The target is Endonuclease III.

Target sequence: MRLIDIYEQLLEILGHQNWWPADTPFEVVVGALLTQQTRWSNVEQAISNLKERGLLEPENLAVVDTDSLEELIRCTGFYRQKARRLKNLAAYYSRNKYTLSDKPVDELRLELLGLEGVGDETADSIILYAINKPKFVIDAYTCRILDCLGLDGNYRVLQQRFESELEHDVDLFKEYHALIVEYGKQYCSRHKCEYCVLIKNGKTII

Starting minibinder sequence: MTEKDRAMLANIADYAMDVPEQFALLLAARRKVDAAGGGASEEELDELDNGEFMFEQAVIVYHESILEFEEHLAESARRQ

This is the structural model for those sequences.
């Protein structure tokens, strides 16, 4: 059973997701950090607050008053940490604004991981969705769904499996990751494993 | 105390502050739904659901930050 077969079934069930809704690549970067440990609707509110203040510009976000930033993103929770981390990320983005797309993926990834609060998932989300380079994103839903289908591993193991088995296509990686998350929200987060379409049809796809 | 120790303790303290803040928001959302007596709006029900999620996350993250620091201390002791 192949990973592309899972993709095709998820796409048939859920349709195209068209991730990531944003006006600029930097908005994607900000959203990727803000979505940590929170719901997307909260991120949308915070993004709206930042837009109203002209703060979705890296140069402006990097230097904004920290207490003011905390208030604007409070709805996402963990806003003390997120404010500090956003300013660091904005400063990094500002310094590298014109070179990010030209950096080798491994170099870019190492730089992103060096920023406080930027782990594997956030770094790879930025690379995939903001920089448009093929890097497969592994999240908690990916781990859970694959474990239920008999495939386990840590972040790197699962990412390498996807990247070795799939064509390195940015649109495929974006859509596949989005489909996994959406499926996980509808079935796995609601403890509906007995209603899982991937298992309920009497076979494991993997 | 190292700089890493101070940063980890500061994060724990910040996470600890998030817990009562999220609990207060959850209680406010619960009161709105209770006051509606079964007629709560979709927005009010969504606010309650979000409050429950955010409070759960605050508790989990706080607990994990403590476990991370305990593991860090144990690792530091083994290196000495």
């Amino acid at each position: 059973m192949r990973l592309i077969d899972i993709y095709e079934q998820l796409l048939e069930i859920l349709g195209h997701q068209n991730w990531w809704p944003a006006d600029t690549p930097f908005e994607v970067v900000v959203g990727a950090l803000l979505t940590q440990q929170t719901r997307w609707s909260n991120v949308e509110q915070a993004i709206s607050n930042l837009k109203e203040r002209g703060l979705l510009e890296p140069e402006n976000l990097a230097v904004v008053d920290t207490d003011s930033l905390e208030e604007l993103i409070r709805c996402t929770g963990f806003y003390r940490q997120k404010a500090r981390r956003l300013k660091n990320l904005a400063a990094y983005y500002s310094r590298n604004k014109y070179t990010l797309s030209d950096k080798p993926v491994d170099e870019l990834r190492l730089e992103l991981l060096g920023l406080e609060g930027v782990g594997d998932e956030t770094a790879d989300s930025i690379i995939l969705y903001a920089i448009n380079k093929p890097k497969f994103v592994i999240d908690a839903y990916t781990c859970r769904i694959l474990d239920c289908l008999g495939l386990d591993g840590n972040y790197r193991v699962l990412q390498q499996r996807f990247e070795s088995e799939l064509e390195h296509d940015v649109d495929l990686f974006k859509e596949y990751h989005a489909l996994i998350v959406e499926y996980g929200k509808q079935y796995c987060s609601r403890h509906k494993c007995e209603y899982c379409v991937l298992i309920k049809n009497g076979k494991t796809i993997i | 105390m190292t700089e890493k120790d101070r940063a980890m303790l500061a994060n724990i303290a910040d996470y600890a502050m998030d817990v009562p803040e999220q609990f207060a928001l959850l209680l406010a959302a619960r009161r709105k739904v209770d006051a509606a007596g079964g007629g709560a709006s979709e927005e009010e029900l969504d606010e309650l659901d979000n409050g429950e999620f955010m409070f759960e996350q605050a508790v989990i993250v706080y607990h994990e930050s403590i476990l991370e620091f305990e593991e860090h201390l144990a690792e530091s002791a083994r290196r000495q």

All structures and outcomes here are computed predictions, not measurements, and real binding may differ.

## Mutant 1: N11D/H72R

For binding to the target, N11D/H72R is predicted to be strongly beneficial. On the binder's first helix, Asn11 hydrogen-bonds to target Arg84. Asp11 makes this a salt bridge and also hydrogen-bonds to and rests against target Gln81, despite the like charge of target Glu116 nearby. Binder Asp18 and Glu21 lose some contacts. Position 72 has no lasting contact before or after, so Asp11 is the likelier cause, though it is not tested alone. This mutant becomes the incumbent, the design that further changes build on.

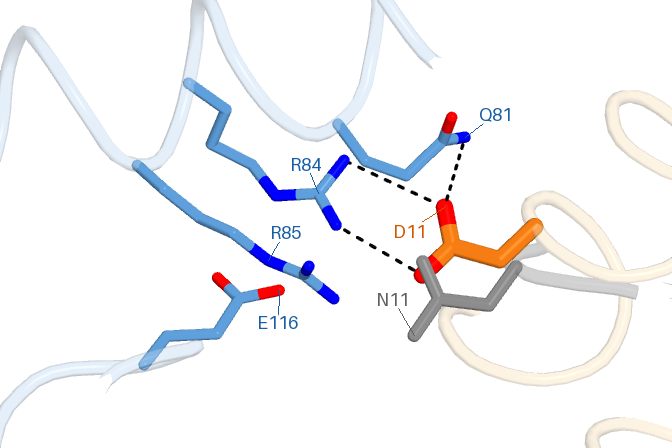
N11D, with the old side chain gray, the new one orange, and target Gln81, Arg84, Arg85 and Glu116 blue. Here and below, any dashes link polar atoms that lie close in one sampled model; the text follows the consensus of the predictions, so the two can differ.

## Mutant 2: D11S/Y15A

In the prediction, D11S/Y15A appears to compromise binding severely, and no reliable bound arrangement emerges. Serine lacks the charge that pairs with target Arg84, and alanine lacks the ring that lies against target Phe78 and Gln81. Either loss could be responsible.

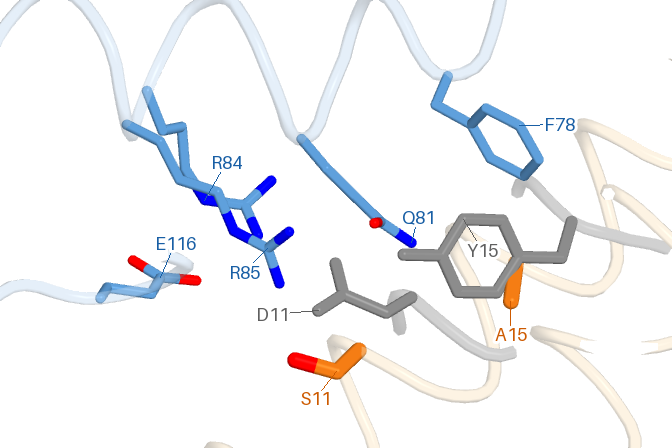
D11S/Y15A beside target Phe78, Gln81, Arg84, Arg85 and Glu116.

## Mutant 3: A16R/M17E/E42K

Following A16R/M17E/E42K, the complex shows improved predicted binding. Binder positions 16 and 17 lie on the first helix and 42 on the second, and none holds a lasting target contact before or after. Binder Asn50 stops leaning on target Arg39, but the contacts do not explain the gain. All three changes pass into the new incumbent.

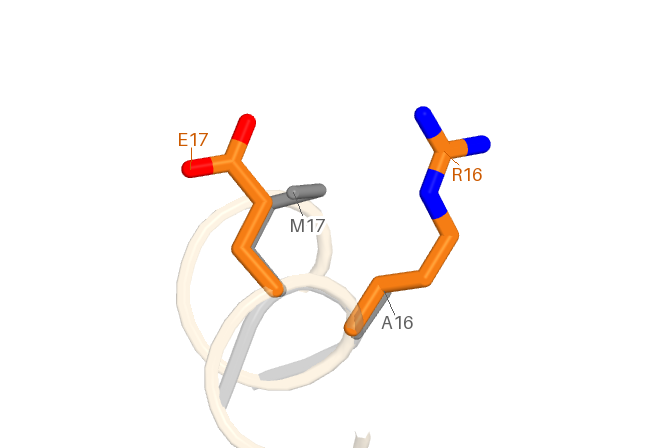
A16R/M17E, with no target residue near enough to draw.

## Mutant 4: D11R/D18A/M54F

With D11R/D18A/M54F in place, the target is predicted to be engaged far less well than by the incumbent. Arg11 loses target Gln81 and Arg84, plausibly because two arginines repel. Ala18 trades a salt bridge with target Arg80 for contact with Phe78. Binder Phe54 keeps target Thr38 and spreads onto Cys75, Thr76 and Gly77, but neither this nor new salt bridges from binder Asp14 and Glu21 rescues the mutant.

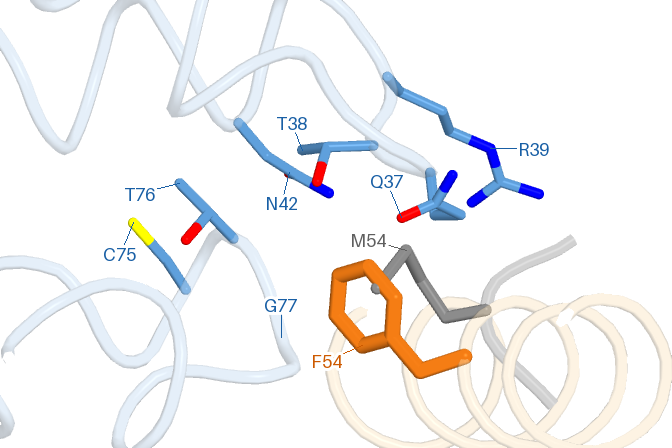
M54F near target Thr38, Cys75, Thr76 and Gly77.

## Mutant 5: D14N/E21A/F53I

D14N/E21A/F53I is predicted to underperform the incumbent by a wide margin, and the binder cannot be placed with confidence. Two first-helix acids are gone: Asp14, which meets target Arg80 and Gln81, and Glu21, which pairs with target Arg74. So is the second-helix ring covering target Thr38 and Arg39. These losses cannot be separated.

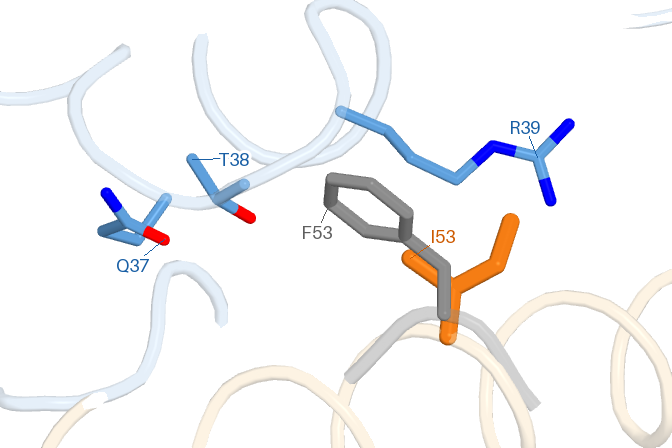
F53I beside target Gln37, Thr38 and Arg39.

## Mutant 6: D18Q/D49E/F53M

D18Q/D49E/F53M is expected to be detrimental to binding. Gln18 gives up the salt bridge to target Arg80, instead hydrogen-bonding to the Phe78 backbone and touching Tyr79. Binder Glu49 keeps its charge yet only grazes target Arg39, and Met53 retains only target Thr38. Since binder Asp14 and Glu17 take over pairing with Arg80, the loosened hold on Arg39 may be the greater cost.

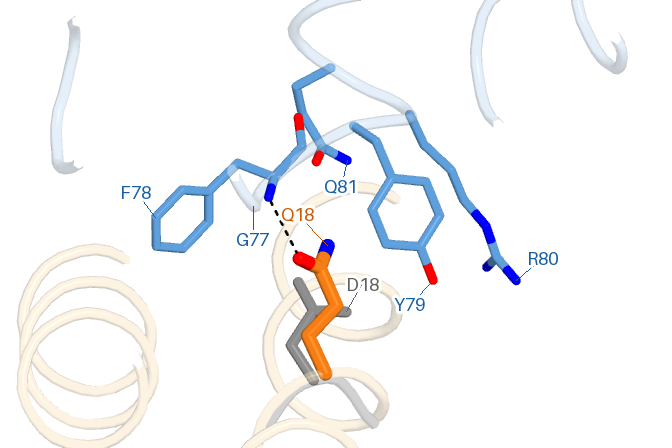
D18Q beside the target stretch from Gly77 to Gln81.

## Mutant 7: N50S/F53Y/A58D

As modelled, N50S/F53Y/A58D appears to weaken binding greatly. Ser50 loses the hydrogen bond to target Asn42 and rests on Arg39, while binder Tyr53 keeps the old ring's contacts and adds target Gln37. Asp58 puts a charge at the edge of target Phe78 without gaining a partner. That unpaired charge and the lost bond are both plausible costs.

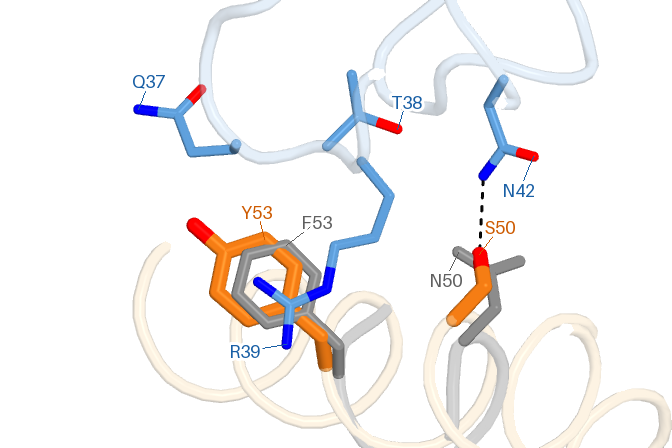
N50S/F53Y with target Gln37, Thr38, Arg39 and Asn42.

## Mutant 8: D11L/D18W/F53W

Following D11L/D18W/F53W, predicted binding is badly impaired, with no dependable structure for the complex. Leucine and tryptophan cannot replace the salt bridges to target Arg84 and Arg80. Binder Trp53 may also be too bulky for the surface at target Thr38 and Arg39.

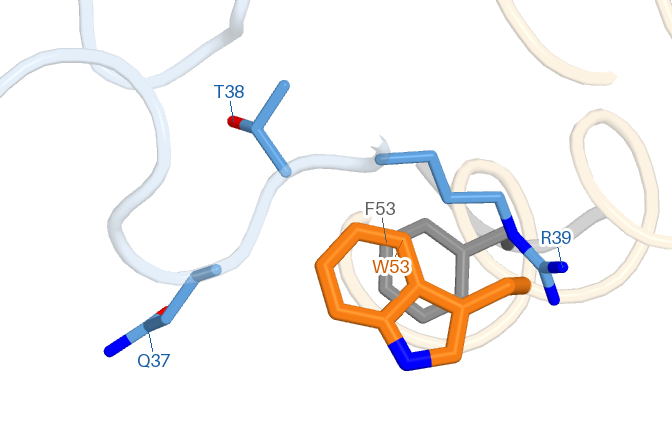
F53W next to target Gln37, Thr38 and Arg39.

## Mutant 9: D11N/D18P/A58I

With D11N/D18P/A58I, the binder is expected to engage the target much more weakly than the incumbent does. Asn11 loses target Arg84 and only brushes Gln81. Binder Pro18 loses target Arg80 and, having no backbone amide hydrogen, may also distort the first helix. Ile58 settles against target Phe78, evidently without making up the difference.

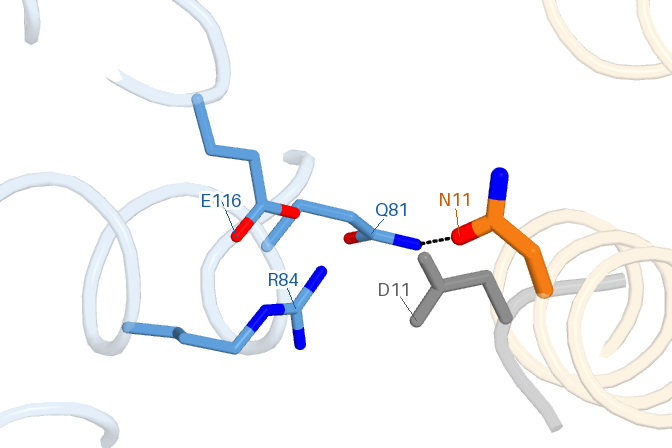
D11N with target Gln81, Arg84 and Glu116.

## Mutant 10: F53L/V61I

F53L/V61I falls far short of the incumbent in predicted binding. Leu53 keeps target Arg39 but loses Thr38, whereas binder Ile61 touches target Gln37 and Phe78 just as valine does. A flat ring may span Thr38 and Arg39 better than leucine can, although the extra bulk at binder position 61 could also matter.

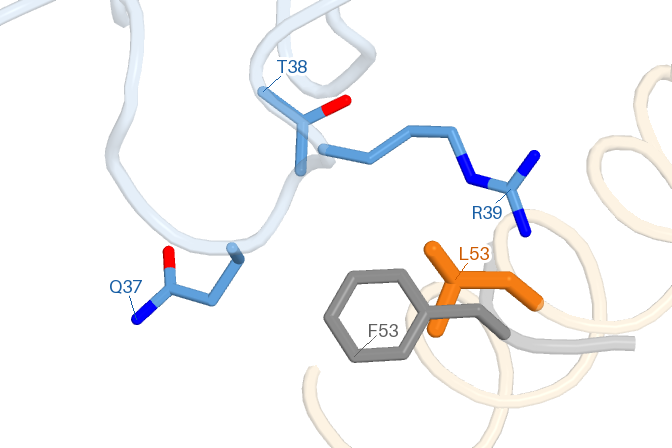
F53L beside target Gln37, Thr38 and Arg39.

## Mutant 11: E21Y/N50Y

For binding, E21Y/N50Y is computed to be highly detrimental. Tyr21 forfeits the salt bridge to target Arg74. Tyr50 lies against target Arg39 and Asn42, and its hydrogen bond goes to the Cys75 backbone instead of Asn42. Binder Met54 comes away from target Thr38, perhaps crowded by the new ring one helical turn away.

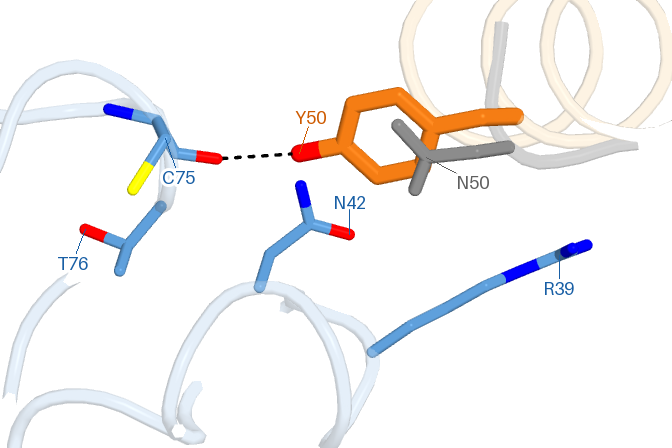
N50Y among target Arg39, Asn42, Cys75 and Thr76.

## Mutant 12: E21K/Q57R/V61W

By prediction, E21K/Q57R/V61W appears to damage binding heavily, leaving the binder's placement uncertain. Lys21 reverses the charge that pairs with target Arg74. Arg57 and Trp61 bring larger side chains to positions already touching target Gln37 and Phe78. Repulsion and crowding are reasonable guesses.

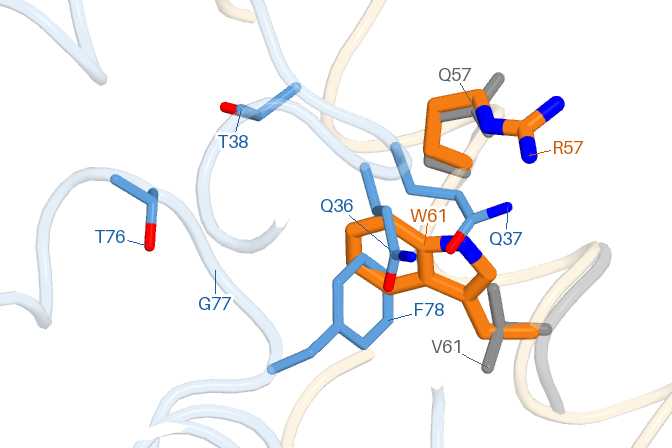
Q57R/V61W, overlaid on the incumbent's pose, near target Gln37, Thr38 and Phe78.

## Mutant 13: E21K/D49E/M54H

After E21K/D49E/M54H, the complex shows sharply reduced computed binding and no trustworthy geometry. The charge facing target Arg74 is again reversed, the acid facing target Arg39 is lengthened, and a polar ring replaces the methionine on target Thr38. Any of these could contribute.

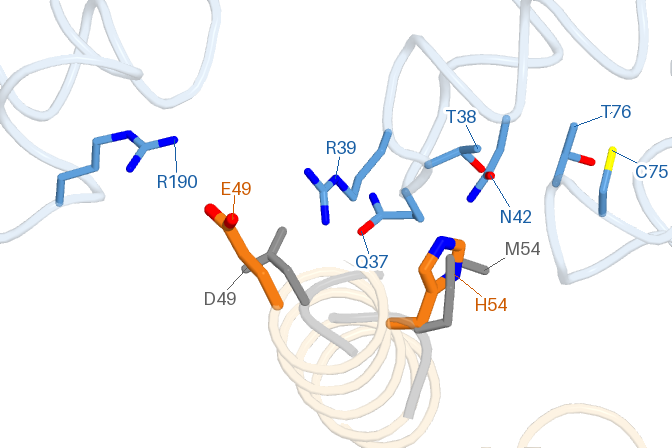
D49E/M54H near target Thr38, Arg39, Asn42 and Arg190.

## Mutant 14: N50V/Q57T

With N50V/Q57T in place, the target is predicted to be held less well than by the incumbent. Val50 cannot hydrogen-bond to target Asn42 and leans on Arg39 instead. Binder Thr57 still touches target Gln37 and Phe78, but binder Val61 loses Gln37. As in mutants 7 and 11, losing the Asn42 bond accompanies a decline, which suggests it is useful.

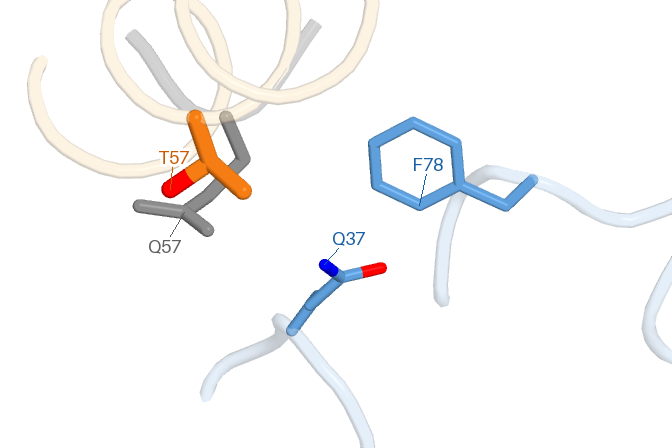
Q57T with target Gln37 and Phe78.

## Mutant 15: D18E/D49Q/Q57F

D18E/D49Q/Q57F is expected to trail far behind the incumbent. Glu18 leaves target Arg80 to touch Phe78 and bond to its backbone, suggesting that length matters as well as charge. Binder Gln49 keeps only a hydrogen bond to target Arg39, whose salt bridge passes to binder Asp46. Phe57 reaches target Thr38 while binder Phe53 loses it, as though the rings compete for space.

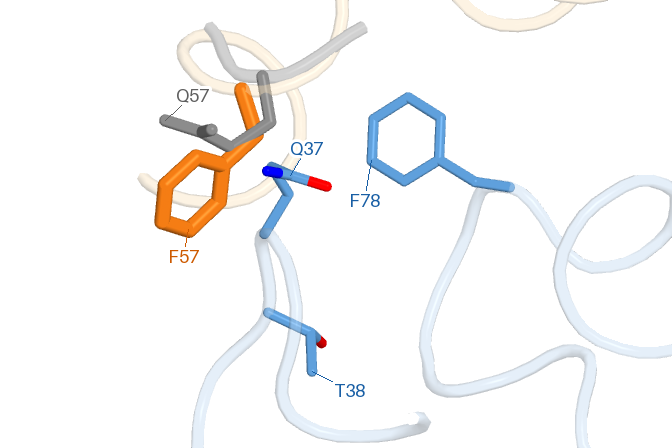
Q57F beside target Gln37, Thr38 and Phe78.

## Mutant 16: F53Y/M54L

F53Y/M54L is predicted to be very harmful to binding. Both binder positions keep their target partners, Thr38 and Arg39 for Tyr53 and Thr38 for Leu54, so local contacts do not explain the drop. On the other helix, Asp11 and Asp14 lose their hydrogen bonds to target Gln81, hinting that the whole binder shifts.

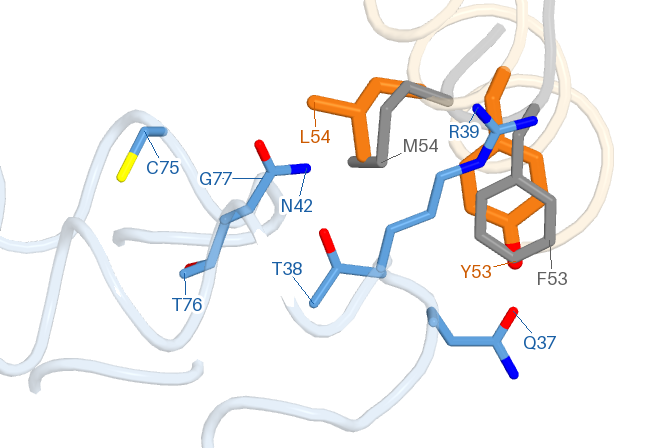
F53Y/M54L near target Gln37, Thr38, Arg39 and Asn42.

## Mutant 17: P20A/F53Y/S76R

In the prediction, P20A/F53Y/S76R appears roughly neutral, and the incumbent stays. Binder positions 20 and 76 make no lasting target contact, and Tyr53 preserves the packing against target Thr38 and Arg39. Tyrosine therefore seems tolerated, which points suspicion at M54L in mutant 16 and at N50S or A58D in mutant 7.

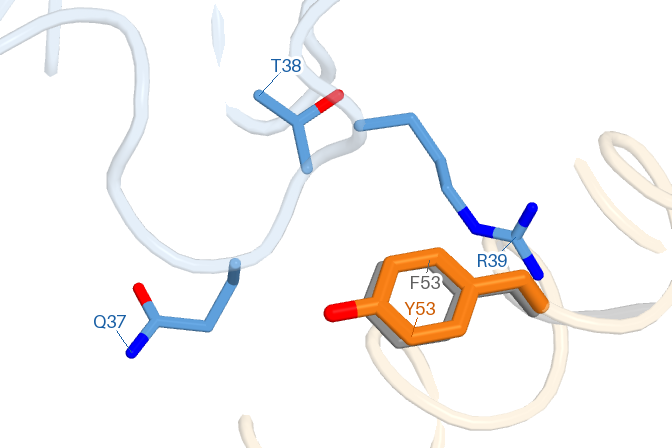
F53Y with target Gln37, Thr38 and Arg39.

## Mutant 18: D14W/F53W/V61S

Following D14W/F53W/V61S, modelled binding is far poorer, and no convincing complex is found. Trp14 removes the acid beside target Arg80 and Gln81, Trp53 enlarges the ring at target Thr38 and Arg39, and Ser61 offers less nonpolar surface to target Gln37 and Phe78. No single change can be blamed.

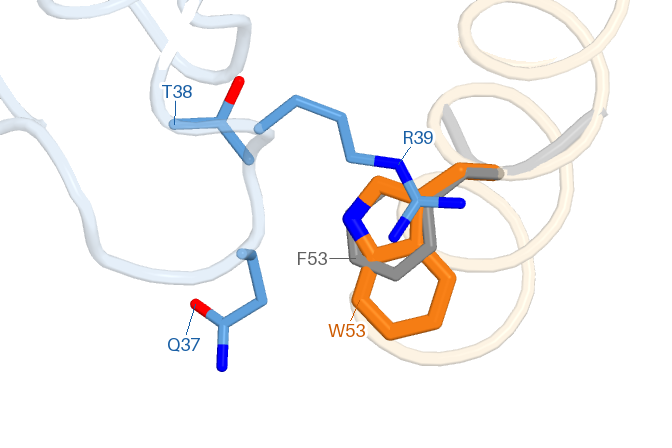
F53W, overlaid on the incumbent's pose, beside target Gln37, Thr38 and Arg39.

## What the target asks of a binder

The best design is mutant 3, which carries N11D/A16R/M17E/E42K/H72R. Its interface is confidently modelled, and it is predicted to bind far better than the start.

Final sequence: MTEKDRAMLADIADYREDVPEQFALLLAARRKVDAAGGGASKEELDELDNGEFMFEQAVIVYHESILEFEERLAESARRQ

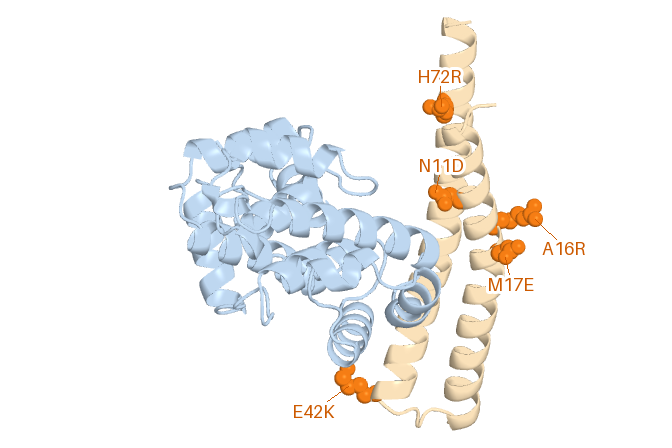
The final complex, with the target pale blue, the binder pale orange and the side chains that differ from the start as orange spheres.

The predictions favor acids facing the target's arginines: binder Asp11 with Arg84, Asp18 with Arg80, Glu21 with Arg74 and Asp49 with Arg39. Binder Asp11 and Asp14 also hydrogen-bond to target Gln81, and binder Asn50 to target Asn42.

For packing, they favor binder Tyr15 against target Phe78 and Gln81, and binder Gln57 and Val61 against target Gln37 and Phe78. Binder position 53 suits phenylalanine or tyrosine across target Thr38 and Arg39, with flexible binder Met54 alongside.

They disfavor removing or reversing the interface acids, lengthening Asp18 or Asp49, and putting proline or tryptophan into the binding face. Larger side chains that add contacts do not pay off in mutants that also lose salt bridges. Because every mutant combines changes, each preference for a single position remains an inference.